# Designing a nanobody against an AsnC family regulator

The target is an AsnC family transcriptional regulator from Sphingomonadaceae.

Target sequence: MMQRFFIFVQAATGKASELGVAIAKSRISYIKDISSISGKWDLLLRVEIDGRRDVSQDVISQLFRFPNIVKTKTVVAYAVYDPADYTLEDDFD

Starting nanobody, numbered sequentially along the chain: QVQLQESGGGLVQAGGSLRLSCAASGTIVSSNIMGWYRQAPGKERELVAGILISGSTIYADSVKSRFTISRDNAKNTVYLQMNSLKPEDTAVYYCAALGVGEDSRKYWGQGTQVTVSS

Co-folded model of the target and the binder:
Amino acid sequence: MMQRFFIFVQAATGKASELGVAIAKSRISYIKDISSISGKWDLLLRVEIDGRRDVSQDVISQLFRFPNIVKTKTVVAYAVYDPADYTLEDDFD
Amino acid sequence: QVQLQESGGGLVQAGGSLRLSCAASGTIVSSNIMGWYRQAPGKERELVAGILISGSTIYADSVKSRFTISRDNAKNTVYLQMNSLKPEDTAVYYCAALGVGEDSRKYWGQGTQVTVSS
Repeated sequence: MMQRFFIFVQAATGKASELGVAIAKSRISYIKDISSISGKWDLLLRVEIDGRRDVSQDVISQLFRFPNIVKTKTVVAYAVYDPADYTLEDDFD
Repeated sequence: QVQLQESGGGLVQAGGSLRLSCAASGTIVSSNIMGWYRQAPGKERELVAGILISGSTIYADSVKSRFTISRDNAKNTVYLQMNSLKPEDTAVYYCAALGVGEDSRKYWGQGTQVTVSS
């Protein structure tokens, strides 16, 4: 079952755009998209991976390659709403 | 307070060997991804070698088979054995640590100069 994580990334000063491009070009399969965000964090990575133990070893280890990463915060995300679990009123025919 | 202190740099002739050491305090090397970067004048800092918490290693293509990263948990120290050195390996070498988990910060040493003469 796929597990979803969001990784907030702080880049070295003035390096956020360069870092985002470098991560995108690395084609890390677990990273599904990269957003530039406002506030104290520079980038937001959406990660989908099979099994939650692999995030800290597989994804964080690949991020170690990028010298412009200052710090990260990893958040596990669980669906609050999944349309597949939603009972529709149209079940009454 | 996390501190990383490199040692073992110096001048060496091409084809020679050096062993760099990175002594850590304020953190445990086996609880971090540990590694070595290098930066030549006017160039960007690049990854040379890394050792994961599991003990698995990664290397830049330009150094693989010539350089070996290792760690000694009893001494809380990470090593970079550099063999068959080339003038292109001349750079300041930095030790780095990155913790894994919910909150992670990268820490850097001060750097040690390696100069390879032809």

All structures and outcomes below are model predictions, untested by experiment.

## 1. L52→F

L52→F in the binder's CDR2 is expected to weaken binding. Phenylalanine rests against target S61 just as leucine does, but binder I33 loses touch with target I60 and S61. The larger ring may disturb its neighbor while adding nothing itself.

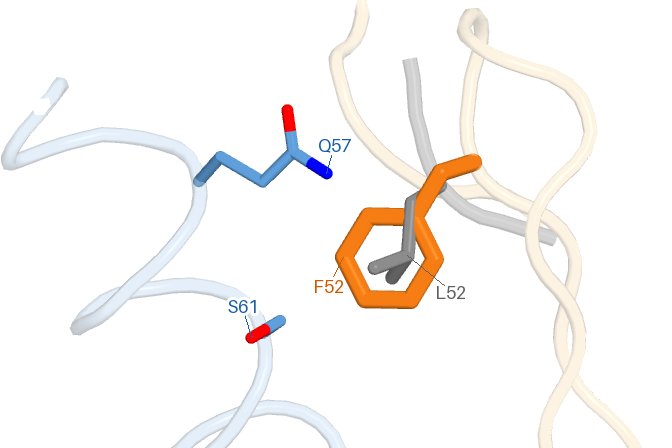
L52→F near target Q57 and S61, with the old side chain gray, the new one orange and target residues blue. Each close-up shows one of several predicted models, with close polar atoms joined by dashes; the text counts only contacts that most of the models share.

## 2. K106→D

Computationally, the variant carrying K106→D binds far less favorably than the current lead, still the starting design. This CDR3 lysine hydrogen-bonds to the backbone of target F66 and pairs backbone to backbone with target V70. With aspartate, the complex cannot be modeled reliably. A short, acidic side chain probably cannot replace lysine's long reach and donor group.

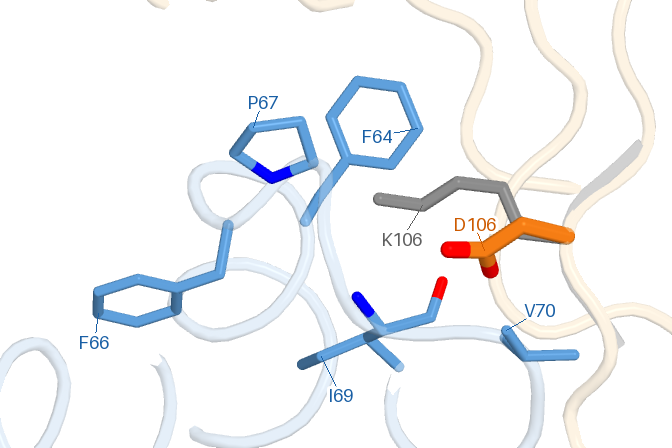
K106→D laid onto the earlier design's pose, near target F66, P67 and V70.

## 3. R105→E

Modeling suggests that, upon R105→E, the binder retains its affinity. The CDR3 arginine lies against target K71, bringing like charges together. Glutamate keeps the contact and removes that pairing but forms no salt bridge, so charge seems to matter little here. R105 stays.

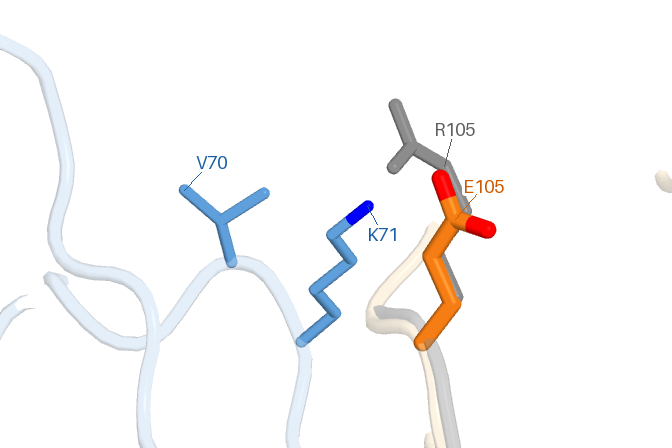
R105→E beside target V70 and K71.

## 4. G35→D

Once G35→D is made, the binder is predicted to grip the target more loosely. This CDR1 glycine only grazes target F64, and the aspartate variant has no dependable binding geometry. Glycine's lack of a side chain may leave room that the target's ring needs.

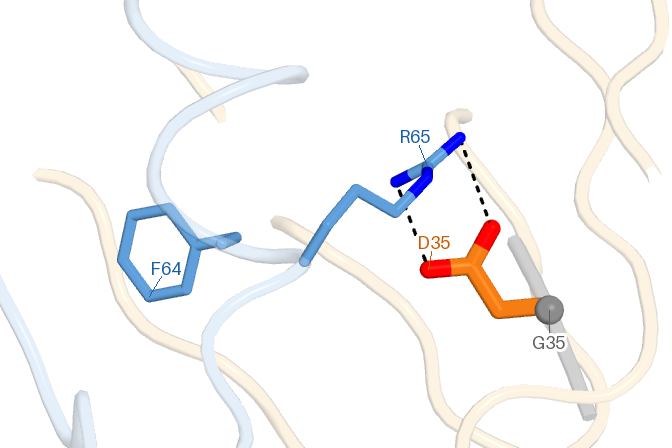
G35→D near target F64 and R65.

## 5. G50→D

G50→D is expected to weaken binding. In CDR2, aspartate turns glycine's marginal contact with target F64 into a full one. Binder K106 also reaches that ring, while binder L47 loses it. Exchanging a leucine contact for charged neighbors is probably a poor trade around a hydrophobic ring.

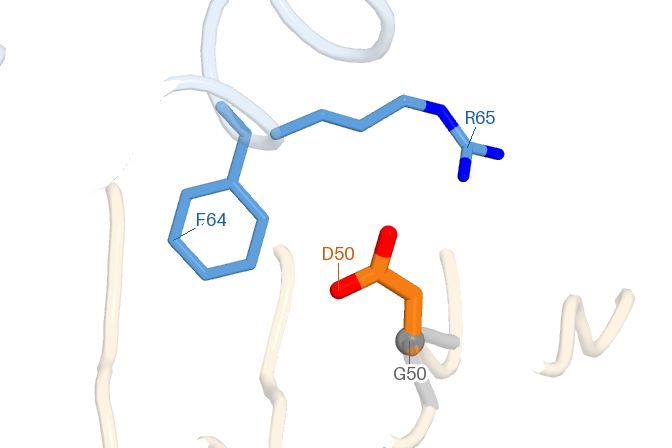
G50→D near target F64 and R65.

## 6. S104→H

In the calculations, the S104→H variant binds less favorably than the current lead. This CDR3 serine hydrogen-bonds to target T72, backbone to backbone. Histidine leaves the binder's placement uncertain, perhaps because its ring is too bulky where the chains run so close.

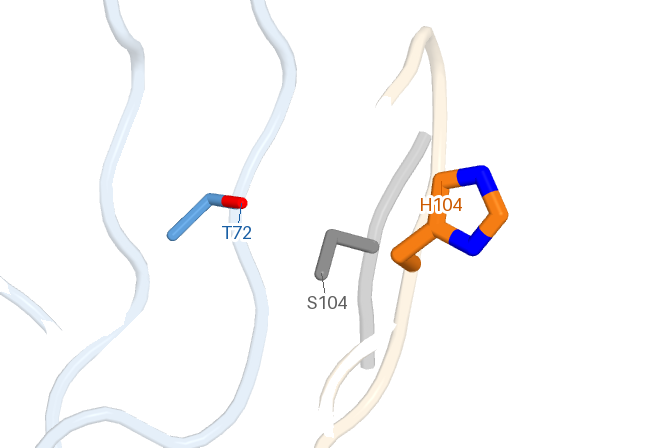
S104→H beside target T72.

## 7. A96→L

Modeling suggests that A96→L costs the binder affinity. The CDR3 alanine sits against target F64, and no trustworthy complex emerges with leucine. Although leucine suits an aromatic partner chemically, the space may hold little more than a methyl group.

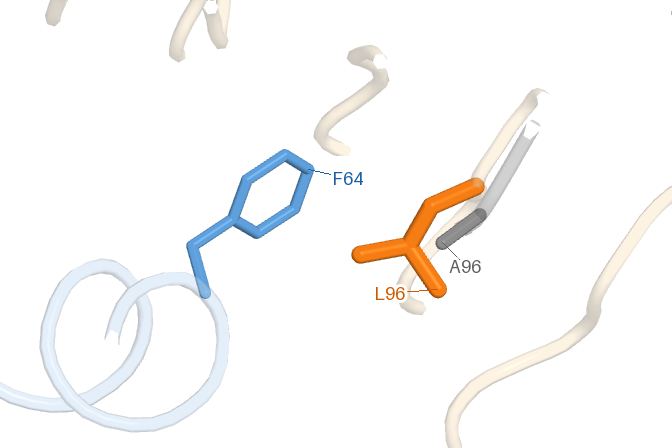
A96→L beside target F64.

## 8. G35→I

With G35→I, the binder is predicted to hold the target much more loosely. Glycine's faint contact with target F64 again gives way to an unreliable model. Since both acidic and hydrophobic replacements fare poorly, lack of room is the likelier problem.

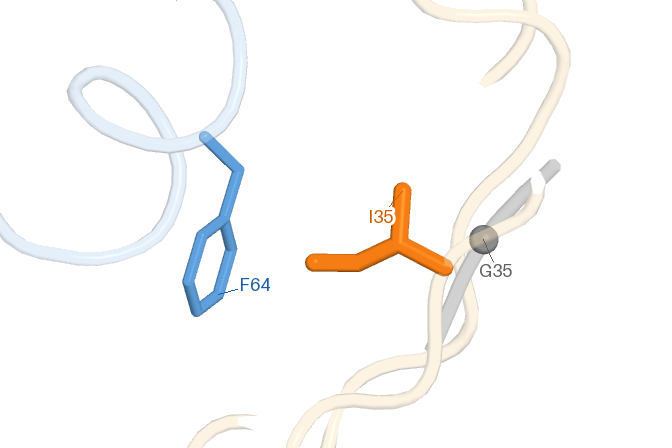
G35→I beside target F64.

## 9. S104→A

S104→A is expected to improve binding, and this variant becomes the current lead. The backbone hydrogen bond to target T72 persists, so the contacts do not explain the gain. Together with the histidine result, it suggests that the position prefers a small side chain and has no need for a hydroxyl.

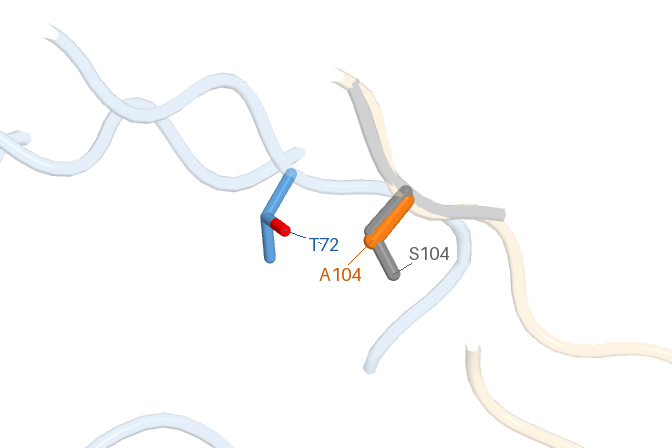
S104→A beside target T72.

## 10. K106→H

Computationally, the K106→H variant binds far less favorably than the current lead. Lysine bonds to the backbones of target F66 and V70, whereas histidine gives no credible arrangement of the complex. Like aspartate, it is shorter and lacks a dependable positive charge, suggesting that lysine's reach, charge or both matter.

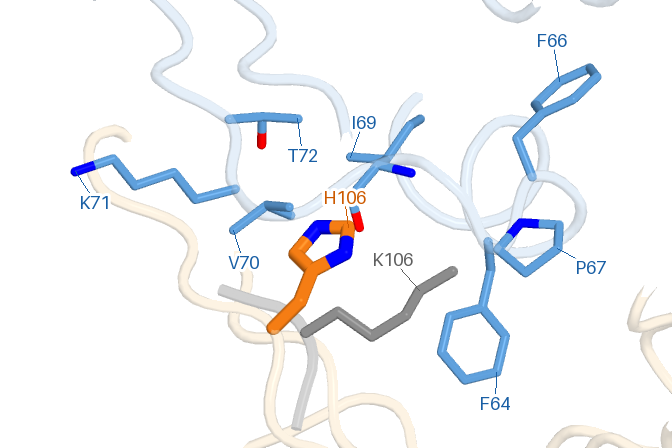
K106→H near target F64, F66, P67 and V70.

## 11. S54→T

Modeling suggests that affinity holds steady upon S54→T. Either residue at this CDR2 position merely brushes target Q57, so the added methyl group seems to have little to engage. Binder V100 loses contact with target S56 at no evident cost. S54 stays.

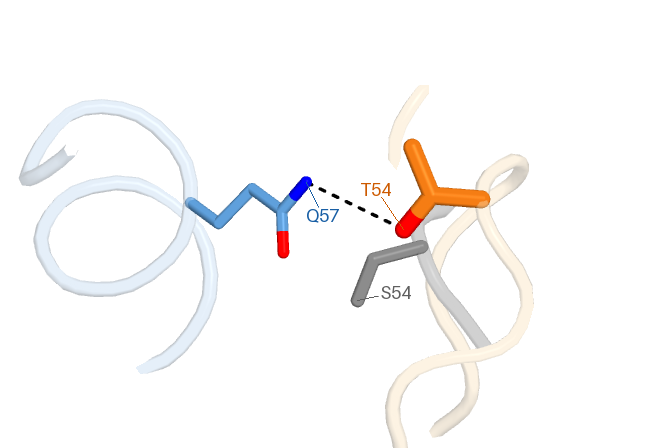
S54→T near target Q57.

## 12. I33→S

Once I33→S is made, the binder is predicted to grip more tightly, and the replacement joins S104→A in the current lead. The CDR1 isoleucine lies against target I60, S61 and F64. Serine keeps the F64 contact and hydrogen-bonds to both the side chain and backbone of target S61.

Elsewhere, binder K106 settles against target V70, while binder L98 leaves target I60 and binder V100 leaves target S56. Satisfying polar groups on the target's helix appears to outweigh the lost packing.

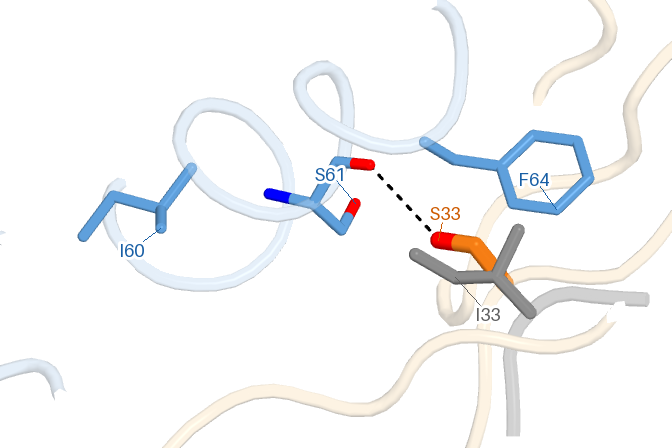
I33→S near target I60, S61 and F64.

## 13. V100→S

V100→S is expected to improve binding and is carried into the current lead. The CDR3 valine, by now resting on target S61, gives way to a serine whose backbone hydrogen-bonds to target S56. Binder I53 gains a backbone hydrogen bond to target S61, binder S54 closes in on target Q57, and the backbone bond to target T74 passes from binder G101 to E102. The smaller residue may let both CDR2 and CDR3 seat better.

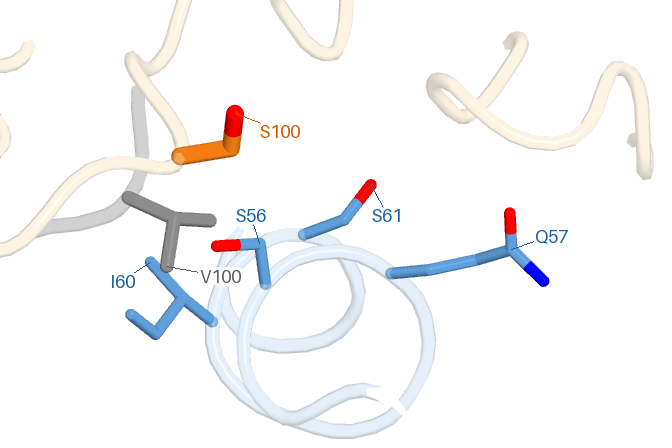
V100→S near target S56, Q57, I60 and S61.

## 14. S33→P

In the calculations, the S33→P variant binds far less favorably than the current lead. Proline touches target S61 and F64 but loses serine's hydrogen bonds, and binder S54 parts from target Q57. Isoleucine also lacks those bonds, which supports their value. Proline's rigid ring may additionally strain the binder's backbone.

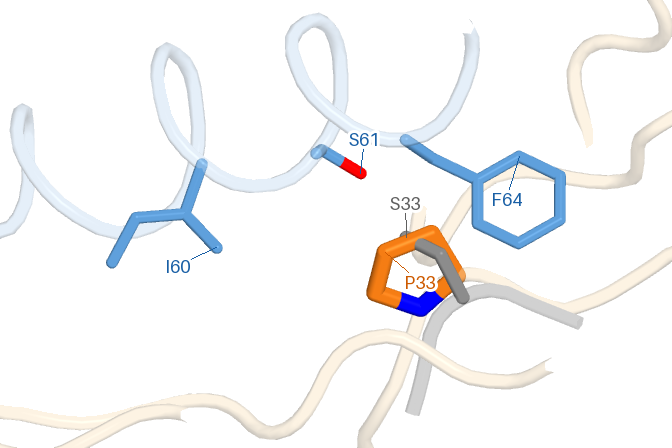
S33→P near target I60, S61 and F64.

## 15. L52→N

Modeling suggests a large loss of affinity upon L52→N. In the current lead, this CDR2 leucine leans on target Q62, while the asparagine variant cannot be placed with any certainty. Given the earlier phenylalanine result, the site seems to favor a medium-sized aliphatic side chain.

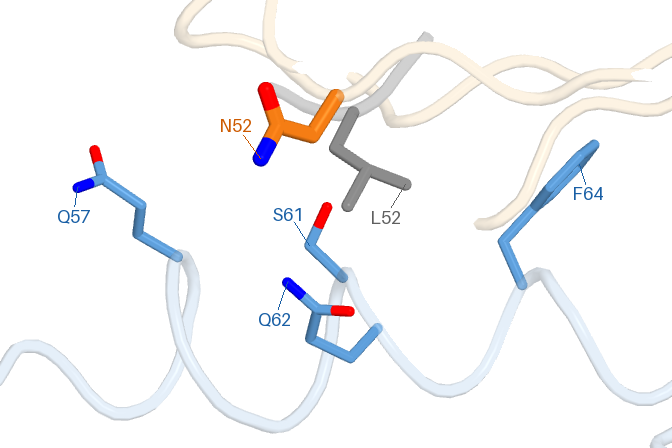
L52→N laid onto the earlier design's pose, near target Q57, S61 and Q62.

## 16. G50→L

With G50→L, the binder is predicted to hold the target more loosely. Where glycine skims target F64, leucine meets target Q62 and R65, and binder L52, I53 and S54 engage target D58. However, binder S33 loses its bond to the backbone of target S61, and both binder S33 and Y37 lose their packing against target F64. As with aspartate, adding a side chain seems to displace better contacts.

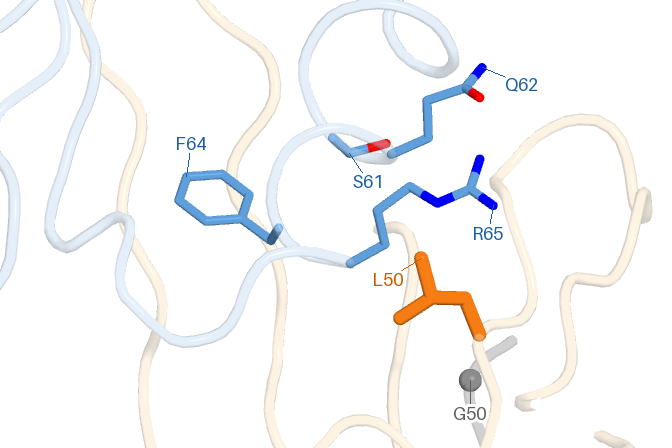
G50→L near target S61, Q62, F64 and R65.

## The final design

The best design carries I33→S/V100→S/S104→A. Its interface is modeled with confidence, and it is predicted to bind far better than the starting nanobody.

Final sequence: QVQLQESGGGLVQAGGSLRLSCAASGTIVSSNSMGWYRQAPGKERELVAGILISGSTIYADSVKSRFTISRDNAKNTVYLQMNSLKPEDTAVYYCAALGSGEDARKYWGQGTQVTVSS

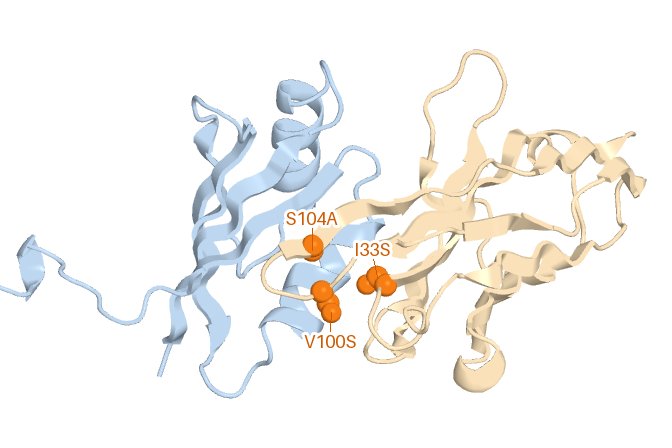
The final complex, with the target pale blue, the binder pale orange and the side chains that differ from the start as orange spheres.

## What this target wants from a binder

The predictions favor a close fit around target F64, formed by binder S33, Y37, L47, A96 and L98. Binder Y37 also hydrogen-bonds to the backbone of target F64 and R65. The nearby binder positions do best small, with glycine at 35 and 50 and alanine at 96.

Along the same target helix, the models favor serine at binder position 33 to hydrogen-bond with target S61, a small residue such as serine at 100 near target S56, and leucine at 52 against target Q62.

CDR3 supplies the other anchor. The backbones of binder E102, A104 and K106 pair with target T74, T72 and V70, and binder D103 forms a salt bridge with target K73. Here the predictions favor alanine at 104 and lysine at 106, which also bonds to the backbone of target F66.

Reversing the charge at binder position 105 or adding a methyl at 54 makes little predicted difference. The replacements to avoid are those that crowd target F64, add bulk at binder position 104, put proline at 33, or give up binder L52 or K106.